# Interface replacements in a nanobody designed against a VapC toxin

The target was a type II toxin-antitoxin system VapC family toxin from an unclassified Rhizobium.

Target sequence: MSVIIDTNVLVRAIVQDNAEEAERAMAVLAAHEVVIPNQTFCELIWVLGRVYKLSHGELIGVVSAWSDTEGVVVDTAAVAAGLAIMKRGGDFADGIVAFEGRRMGGSVLATFDRRAARILADEGNECILV

Starting nanobody (VHH), numbered sequentially along the chain: EVQLVESGGGLVQPGGSLRLSCAASDYTVIFNMMGWYRQAPGKGREFVAAISSGGSPNYADSVKGRFTISRDNSKNTVYLQMNSLRAEDTAVYYCAAWKFGPDFKKYWGQGTQVTVSS

The predicted pose of the binder on its target:
């Protein structure tokens, strides 16, 4: 059985600040092939960064390790796009937004964020500042 | 590099018992979970049992009540006591270990054959 994993299951397995919930999360992850959707990764990164204060480098490591593990199915191209943005100092979610939007037929990302636009453009994602 | 080494497989009659052991080679790694999968000929690998570092076991429905998993954290070793063995338990049994956290890693042993046959 292949199981879709939400943000809180990953948080419990990664942070392990609640022993009972962590054991339950880890039991599911040990027993099944798992699927981590792009939205789950975006939420995970936000929670780990804002609530648990992981550094930017630690967050890159989390996404890399969890996406590259046997038995974990991810949207490989989207995750690669998100990681490419992070490695330039940007936000994972911005890379996912640009990738998914382009896959749906969009060509240019409109944003208020000058720094995000510059980083996205450096990775080949055309942007307009609004 | 972590290596998992299984032992205890063999040939046994239906209704018999076997005890599998699996030791990890690197005592500096603390595994959140250790456990067992099995693979019968022509089938995929299936979950059998796992046990947390705190001693909380989890079993596949097909083995509940017949198999008991345990671990010795000081020896970095996991055990599977298999009782009331049936022909459908015939498989290669693979030790597995999981390290959860920011780095997610799975480790596999090379497998040990269990054959339940008259």
């Amino acid at each position: 059985m292949s199981v879709i994993i939400d943000t809180n299951v990953l948080v419990r397995a990664i942070v392990q600040d609640n022993a009972e919930e962590a054991e339950r999360a880890m039991a599911v992850l040990a027993a099944h092939e798992v699927v981590i959707p792009n939205q789950t990764f975006c939420e995970l990164i936000w929670v780990l960064g804002r609530v648990y204060k992981l550094s930017h480098g630690e967050l890159i490591g989390v996404v890399s390790a969890w996406s590259d593990t046997e038995g974990v199915v991810v949207d490989t191209a989207a995750v690669a796009a998100g990681l490419a943005i992070m490695k330039r100092g940007g936000d994972f979610a911005d890379g996912i937004v640009a990738f998914e939007g382009r896959r749906m037929g969009g060509s240019v990302l409109a944003t208020f964020d000058r720094r995000a636009a510059r980083i996205l453009a450096d990775e080949g994602n055309e942007c307009i500042l609004v | 590099e972590v290596q998992l080494v299984e032992s205890g497989g063999g040939l046994v009659q239906p209704g018999g018992s076997l005890r599998l052991s699996c030791a990890a080679s690197d005592y500096t790694v603390i595994f959140n979970m250790m456990g067992w999968y099995r693979q019968a000929p022509g089938k995929g690998r299936e979950f059998v049992a796992a046990i947390s570092s705190g001693g909380s076991p989890n079993y596949a429905d097909s083995v509940k009540g017949r198999f008991t998993i345990s671990r010795d954290n000081s020896k970095n070793t996991v055990y599977l006591q298999m009782n009331s063995l049936r022909a459908e338990d015939t498989a290669v049994y693979y030790c597995a270990a999981w390290k959860f956290g920011p780095d997610f890693k799975k480790y596999w042993g090379q497998g040990t054959q269990v054959t339940v046959s008259s």

All structures and changes in binding were predicted by computation, and none was checked experimentally.

## Trial 1. Position 100

The first replacement was F to W at position 100, in the binder's CDR3, where the phenylalanine rested against target M26, L29 and W66. It was predicted to make binding much weaker. The variant could not be placed reliably on the target, possibly because the larger indole did not fit the space occupied by the phenyl ring.

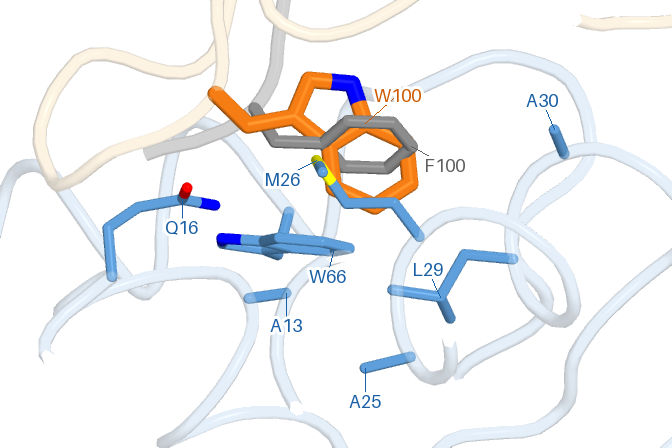
F to W at position 100 near target M26, L29 and W66, with the old side chain in gray, the new one in orange and target residues in blue. Throughout, dashed lines are the polar contacts of just the one model drawn; a bond that most other predictions lack is treated as absent in the text.

## Trial 2. Positions 98 and 104

This trial combined W to Q at position 98 with F to Y at position 104, both in CDR3. W98 lay against target A30, while F104 contacted target W66, T69 and V72 and hydrogen-bonded to T69 through its backbone. The binder ended up with far worse predicted binding. No dependable complex emerged. Both replacements added polarity at largely nonpolar contacts, and either could have been responsible.

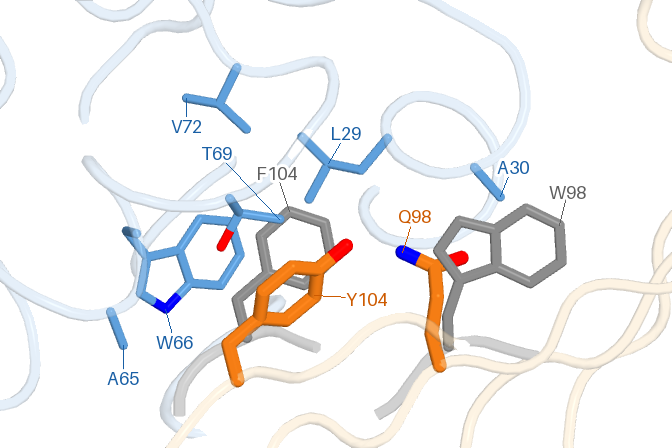
W to Q at position 98 and F to Y at position 104, overlaid on the earlier design's pose, near target A30, W66, T69 and V72.

## Trial 3. Position 100

F to E at position 100 exchanged the ring contacting target M26, L29 and W66 for an acidic side chain. The variant showed much poorer computed binding. Its placement was uncertain, but losing aromatic packing and bringing a charge into a hydrophobic patch were probably both costly.

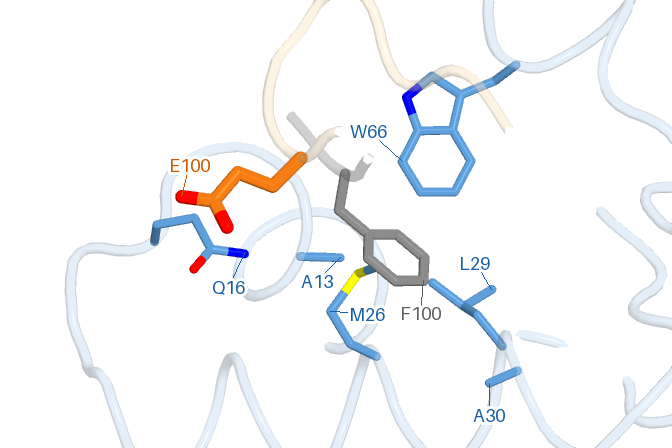
F to E at position 100, with target M26, L29 and W66.

## Trial 4. Positions 52 and 103

S to L at position 52, in CDR2, was paired with D to I at position 103, in CDR3. S52 touched and hydrogen-bonded to target E23, whereas D103 only grazed target A65. Introducing the pair decreased the predicted affinity. L52 lay against target E23 and M26, and I103 reached target G61. The added packing may not have repaid the lost hydrogen bond, although neither replacement was tested alone.

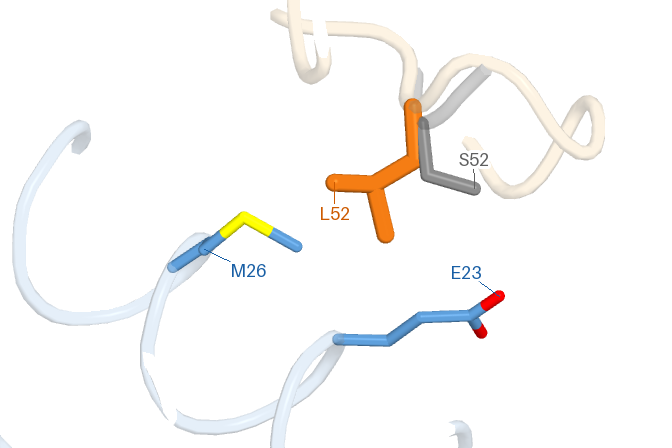
S to L at position 52, beside target E23 and M26.

## Trial 5. Positions 101 and 104

G to Y at position 101 accompanied F to W at position 104. In CDR3, the G101 backbone hydrogen-bonded to target W66, and F104 sat against target W66, T69 and V72. Relative to the best design so far, this was modelled as a far weaker binder. No reliable contacts could be assigned, and enlarging either residue may have crowded the loop.

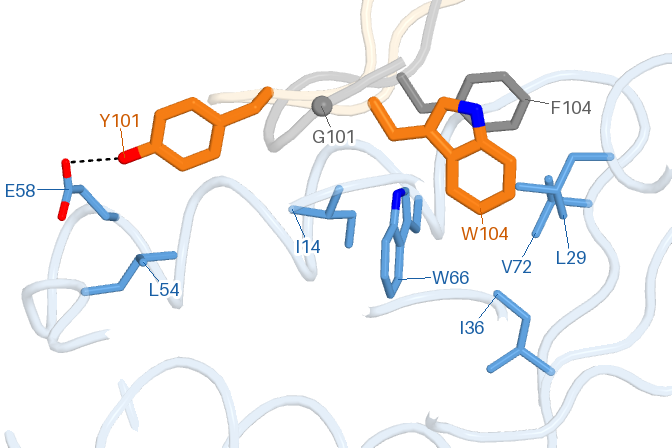
G to Y at position 101 and F to W at position 104, among target I14, L29, L54, W66 and V72.

## Trial 6. Positions 101 and 104

The same residues, which both engaged target W66, underwent G to A at position 101 and F to L at position 104. According to the model, these replacements probably lowered affinity sharply. The binding geometry was unresolved. The added methyl group, the missing aromatic ring or both may have unseated CDR3.

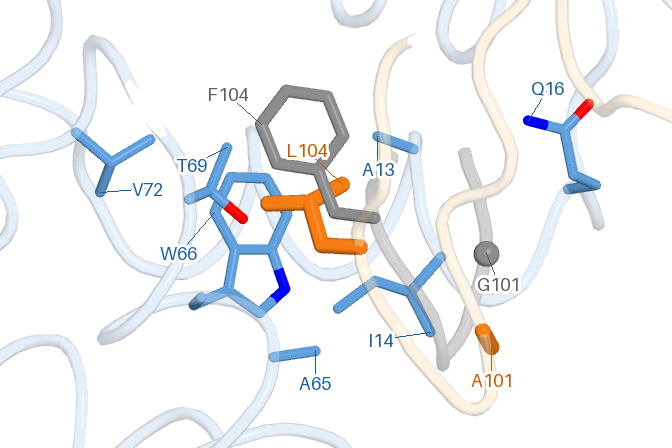
G to A at position 101 and F to L at position 104, with target I14, W66, T69 and V72.

## Trial 7. Positions 32 and 100

N to R at position 32, in CDR1, was combined with F to Y at position 100. N32 hydrogen-bonded to target Q16 and touched target M26, part of the patch under F100. Together they were predicted to make binding much weaker. The model settled on no trustworthy arrangement. Either the long, charged arginine or the tyrosine hydroxyl could have been hard to accommodate near M26.

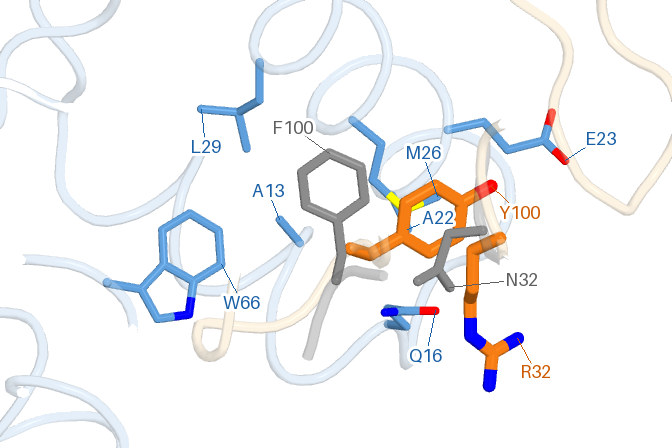
N to R at position 32 and F to Y at position 100, superimposed on the earlier design's pose, near target Q16, M26, L29 and W66.

## Trial 8. Position 104

F to L at position 104 was made alone, changing the side chain that met target W66, T69 and V72. The binder ended up binding worse in the prediction. Its orientation was uncertain, but leucine probably covered this surface less well than a flat ring. The loss was smaller than in trial 6, suggesting that A101 had added a penalty there.

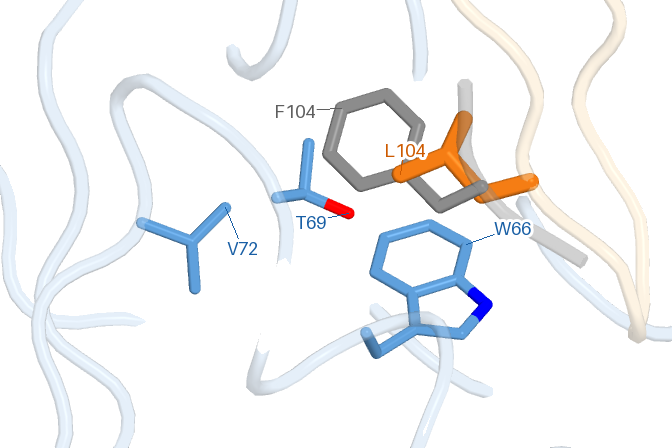
F to L at position 104, with target W66, T69 and V72.

## Trial 9. Position 101

G to M at position 101 added a flexible side chain to a residue whose backbone bonded to target W66. This variant showed far poorer predicted binding. No well-defined complex was obtained. The site may have lacked room for a side chain, or the loop may have needed a backbone conformation most accessible to glycine.

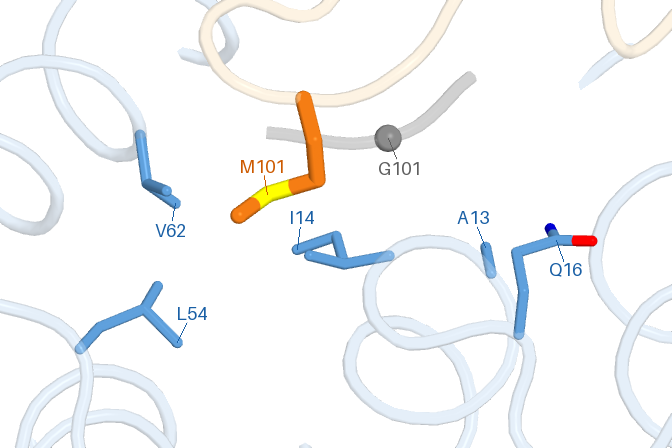
G to M at position 101, near target A13, I14, Q16, L54 and V62.

## Trial 10. Position 101

G to I at position 101 placed a beta-branched residue at the same backbone contact with target W66. Introducing it greatly decreased the computed affinity. The binder's position was again indeterminate. Isoleucine adds bulk and restricts the backbone, so both explanations remained plausible.

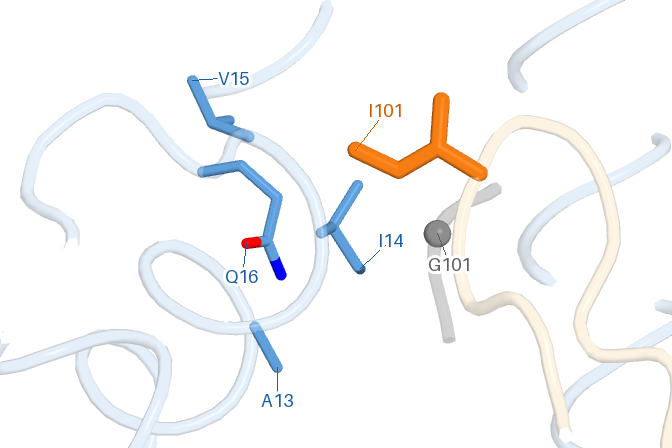
G to I at position 101, beside target A13, I14, V15 and Q16.

## Trial 11. Position 101

G to L at position 101 put the branch one carbon farther from the backbone that bonded to target W66. Compared with the best design so far, still the starting nanobody, the variant was predicted to be a much weaker binder. It too lacked a credible bound structure. The similar results for methionine, isoleucine and leucine pointed to the loss of glycine more than to any one side-chain shape.

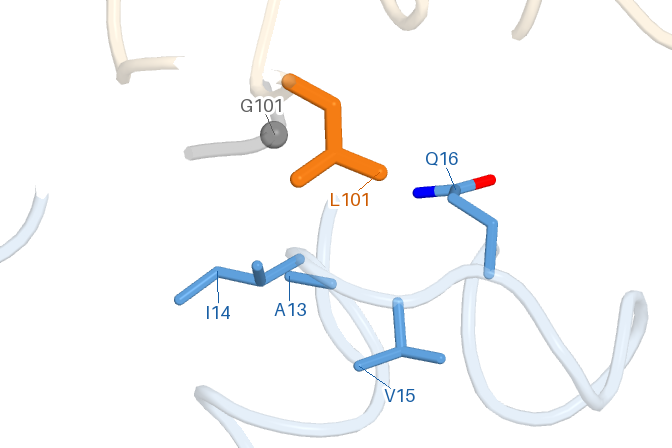
G to L at position 101, beside target A13, I14, V15 and Q16.

## Trial 12. Position 54

G to N at position 54 altered a CDR2 residue that made only marginal contact with target E23. By the model's estimate, it probably boosted affinity greatly. N54 lay against E23 and hydrogen-bonded to it, so the gain plausibly came from offering an amide donor to an acidic residue. The replacement was carried forward.

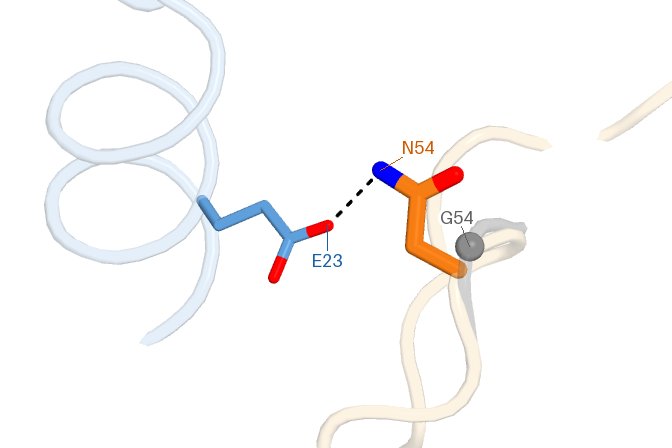
G to N at position 54, next to target E23.

## Trial 13. Positions 100 and 101

F to Y at position 100 and G to A at position 101 were made in the N54 design. F100 contacted target M26, L29 and W66, and the G101 backbone bonded to W66. The pair was predicted to make binding weaker. The binder adopted a different pose, with Y100 against target I14, L54, E58 and V62 and its backbone bonded to W66, while A101 merely brushed target A65. The new contacts apparently did not compensate for the old ones. The two effects could not be separated, and neither replacement was kept.

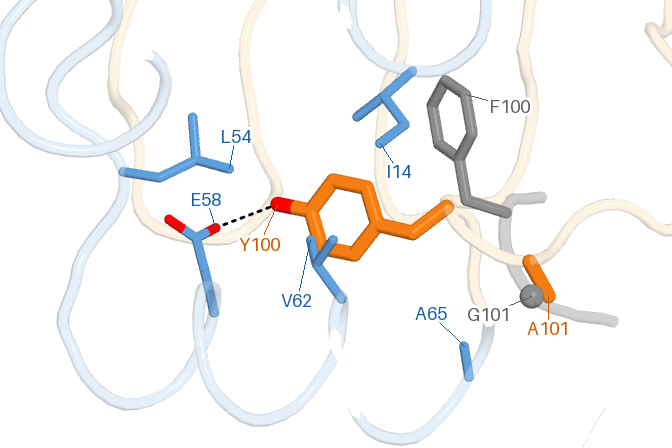
F to Y at position 100 and G to A at position 101, with the old binder overlaid on the new pose, near target I14, L54, E58, V62 and A65.

## Trial 14. Position 102

P to L at position 102 changed a CDR3 residue that leaned on target I14 in the N54 design. The binder ended up with better predicted binding. L102 contacted target V62 and made a backbone hydrogen bond to target W66, as proline had in the starting design. Binder M33 also gained contact with target A27, and binder F104 with target V72. A longer nonpolar side chain on a freer backbone may have let the loop settle more closely. L102 was retained alongside N54.

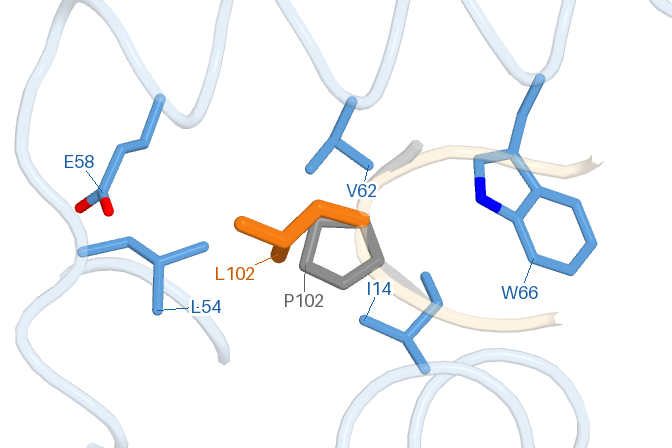
P to L at position 102, among target I14, L54, E58, V62 and W66.

## Trial 15. Positions 58 and 98

N to R at position 58, in CDR2, was paired with W to F at position 98, in CDR3. N58 scarcely reached target A27 and A31, and W98 rested on target A30. Introducing both into the best design so far increased its predicted affinity. R58 lay against A27, and F98 kept the A30 contact. Binder F104 gained contact with target L29, while binder S56 lost its hydrogen bond to target E23. The reach of arginine or the more compact ring may have improved packing, but their contributions were not isolated. Both were kept.

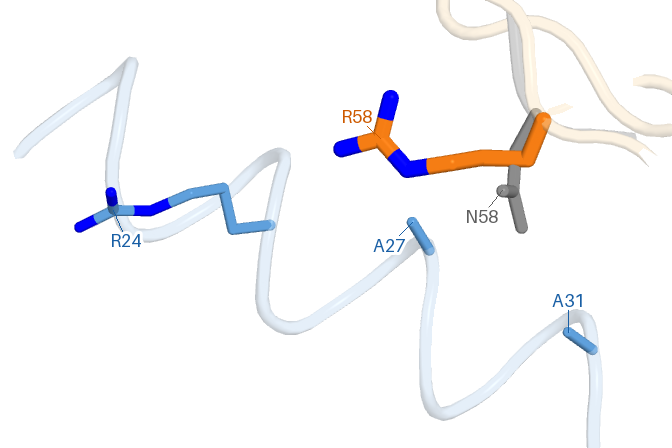
N to R at position 58, near target R24, A27 and A31.

## Final design and target preferences

The best design overall carried G to N at position 54, N to R at position 58, W to F at position 98 and P to L at position 102. It was predicted to bind far better than the starting nanobody, and its interface was modelled with confidence.

Final sequence: EVQLVESGGGLVQPGGSLRLSCAASDYTVIFNMMGWYRQAPGKGREFVAAISSNGSPRYADSVKGRFTISRDNSKNTVYLQMNSLRAEDTAVYYCAAFKFGLDFKKYWGQGTQVTVSS

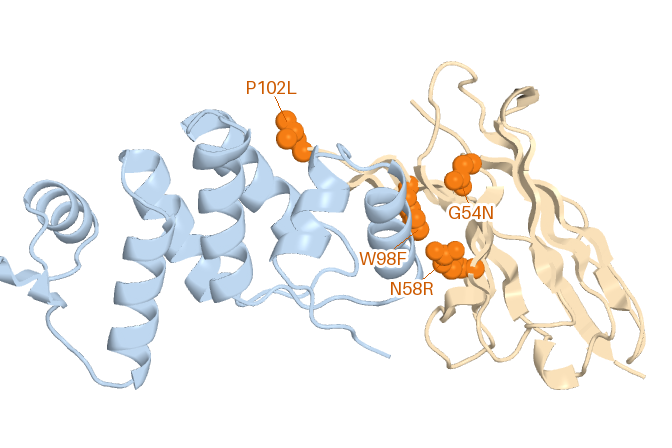
The final complex, with the target in pale blue, the binder in pale orange and side chains that differ from the start as orange spheres.

The predictions favored an interface built around CDR3, with F100 on target M26, L29 and W66, and F104 on target L29, W66, T69 and V72. Between them, they favored glycine at 101 and leucine at 102, both bonding to target W66 through the backbone. Binder Y37, F47, K106 and W108 supplied supporting contacts with target A30, A31 and E70 but were never varied.

Around this core, the predictions favored arginine at 58 together with phenylalanine at 98, and small polar residues near target E23. Asparagine at 54 gave the largest predicted gain, although its bond to E23 was not evident in the final model. The clearest changes to avoid were a side chain at 101, a larger or acidic residue at 100, and leucine at 104. Arginine at 32, leucine at 52, glutamine at 98, tyrosine at 100, isoleucine at 103 and larger aromatics at 104 appeared only in disfavored pairs, so the evidence against each was weaker.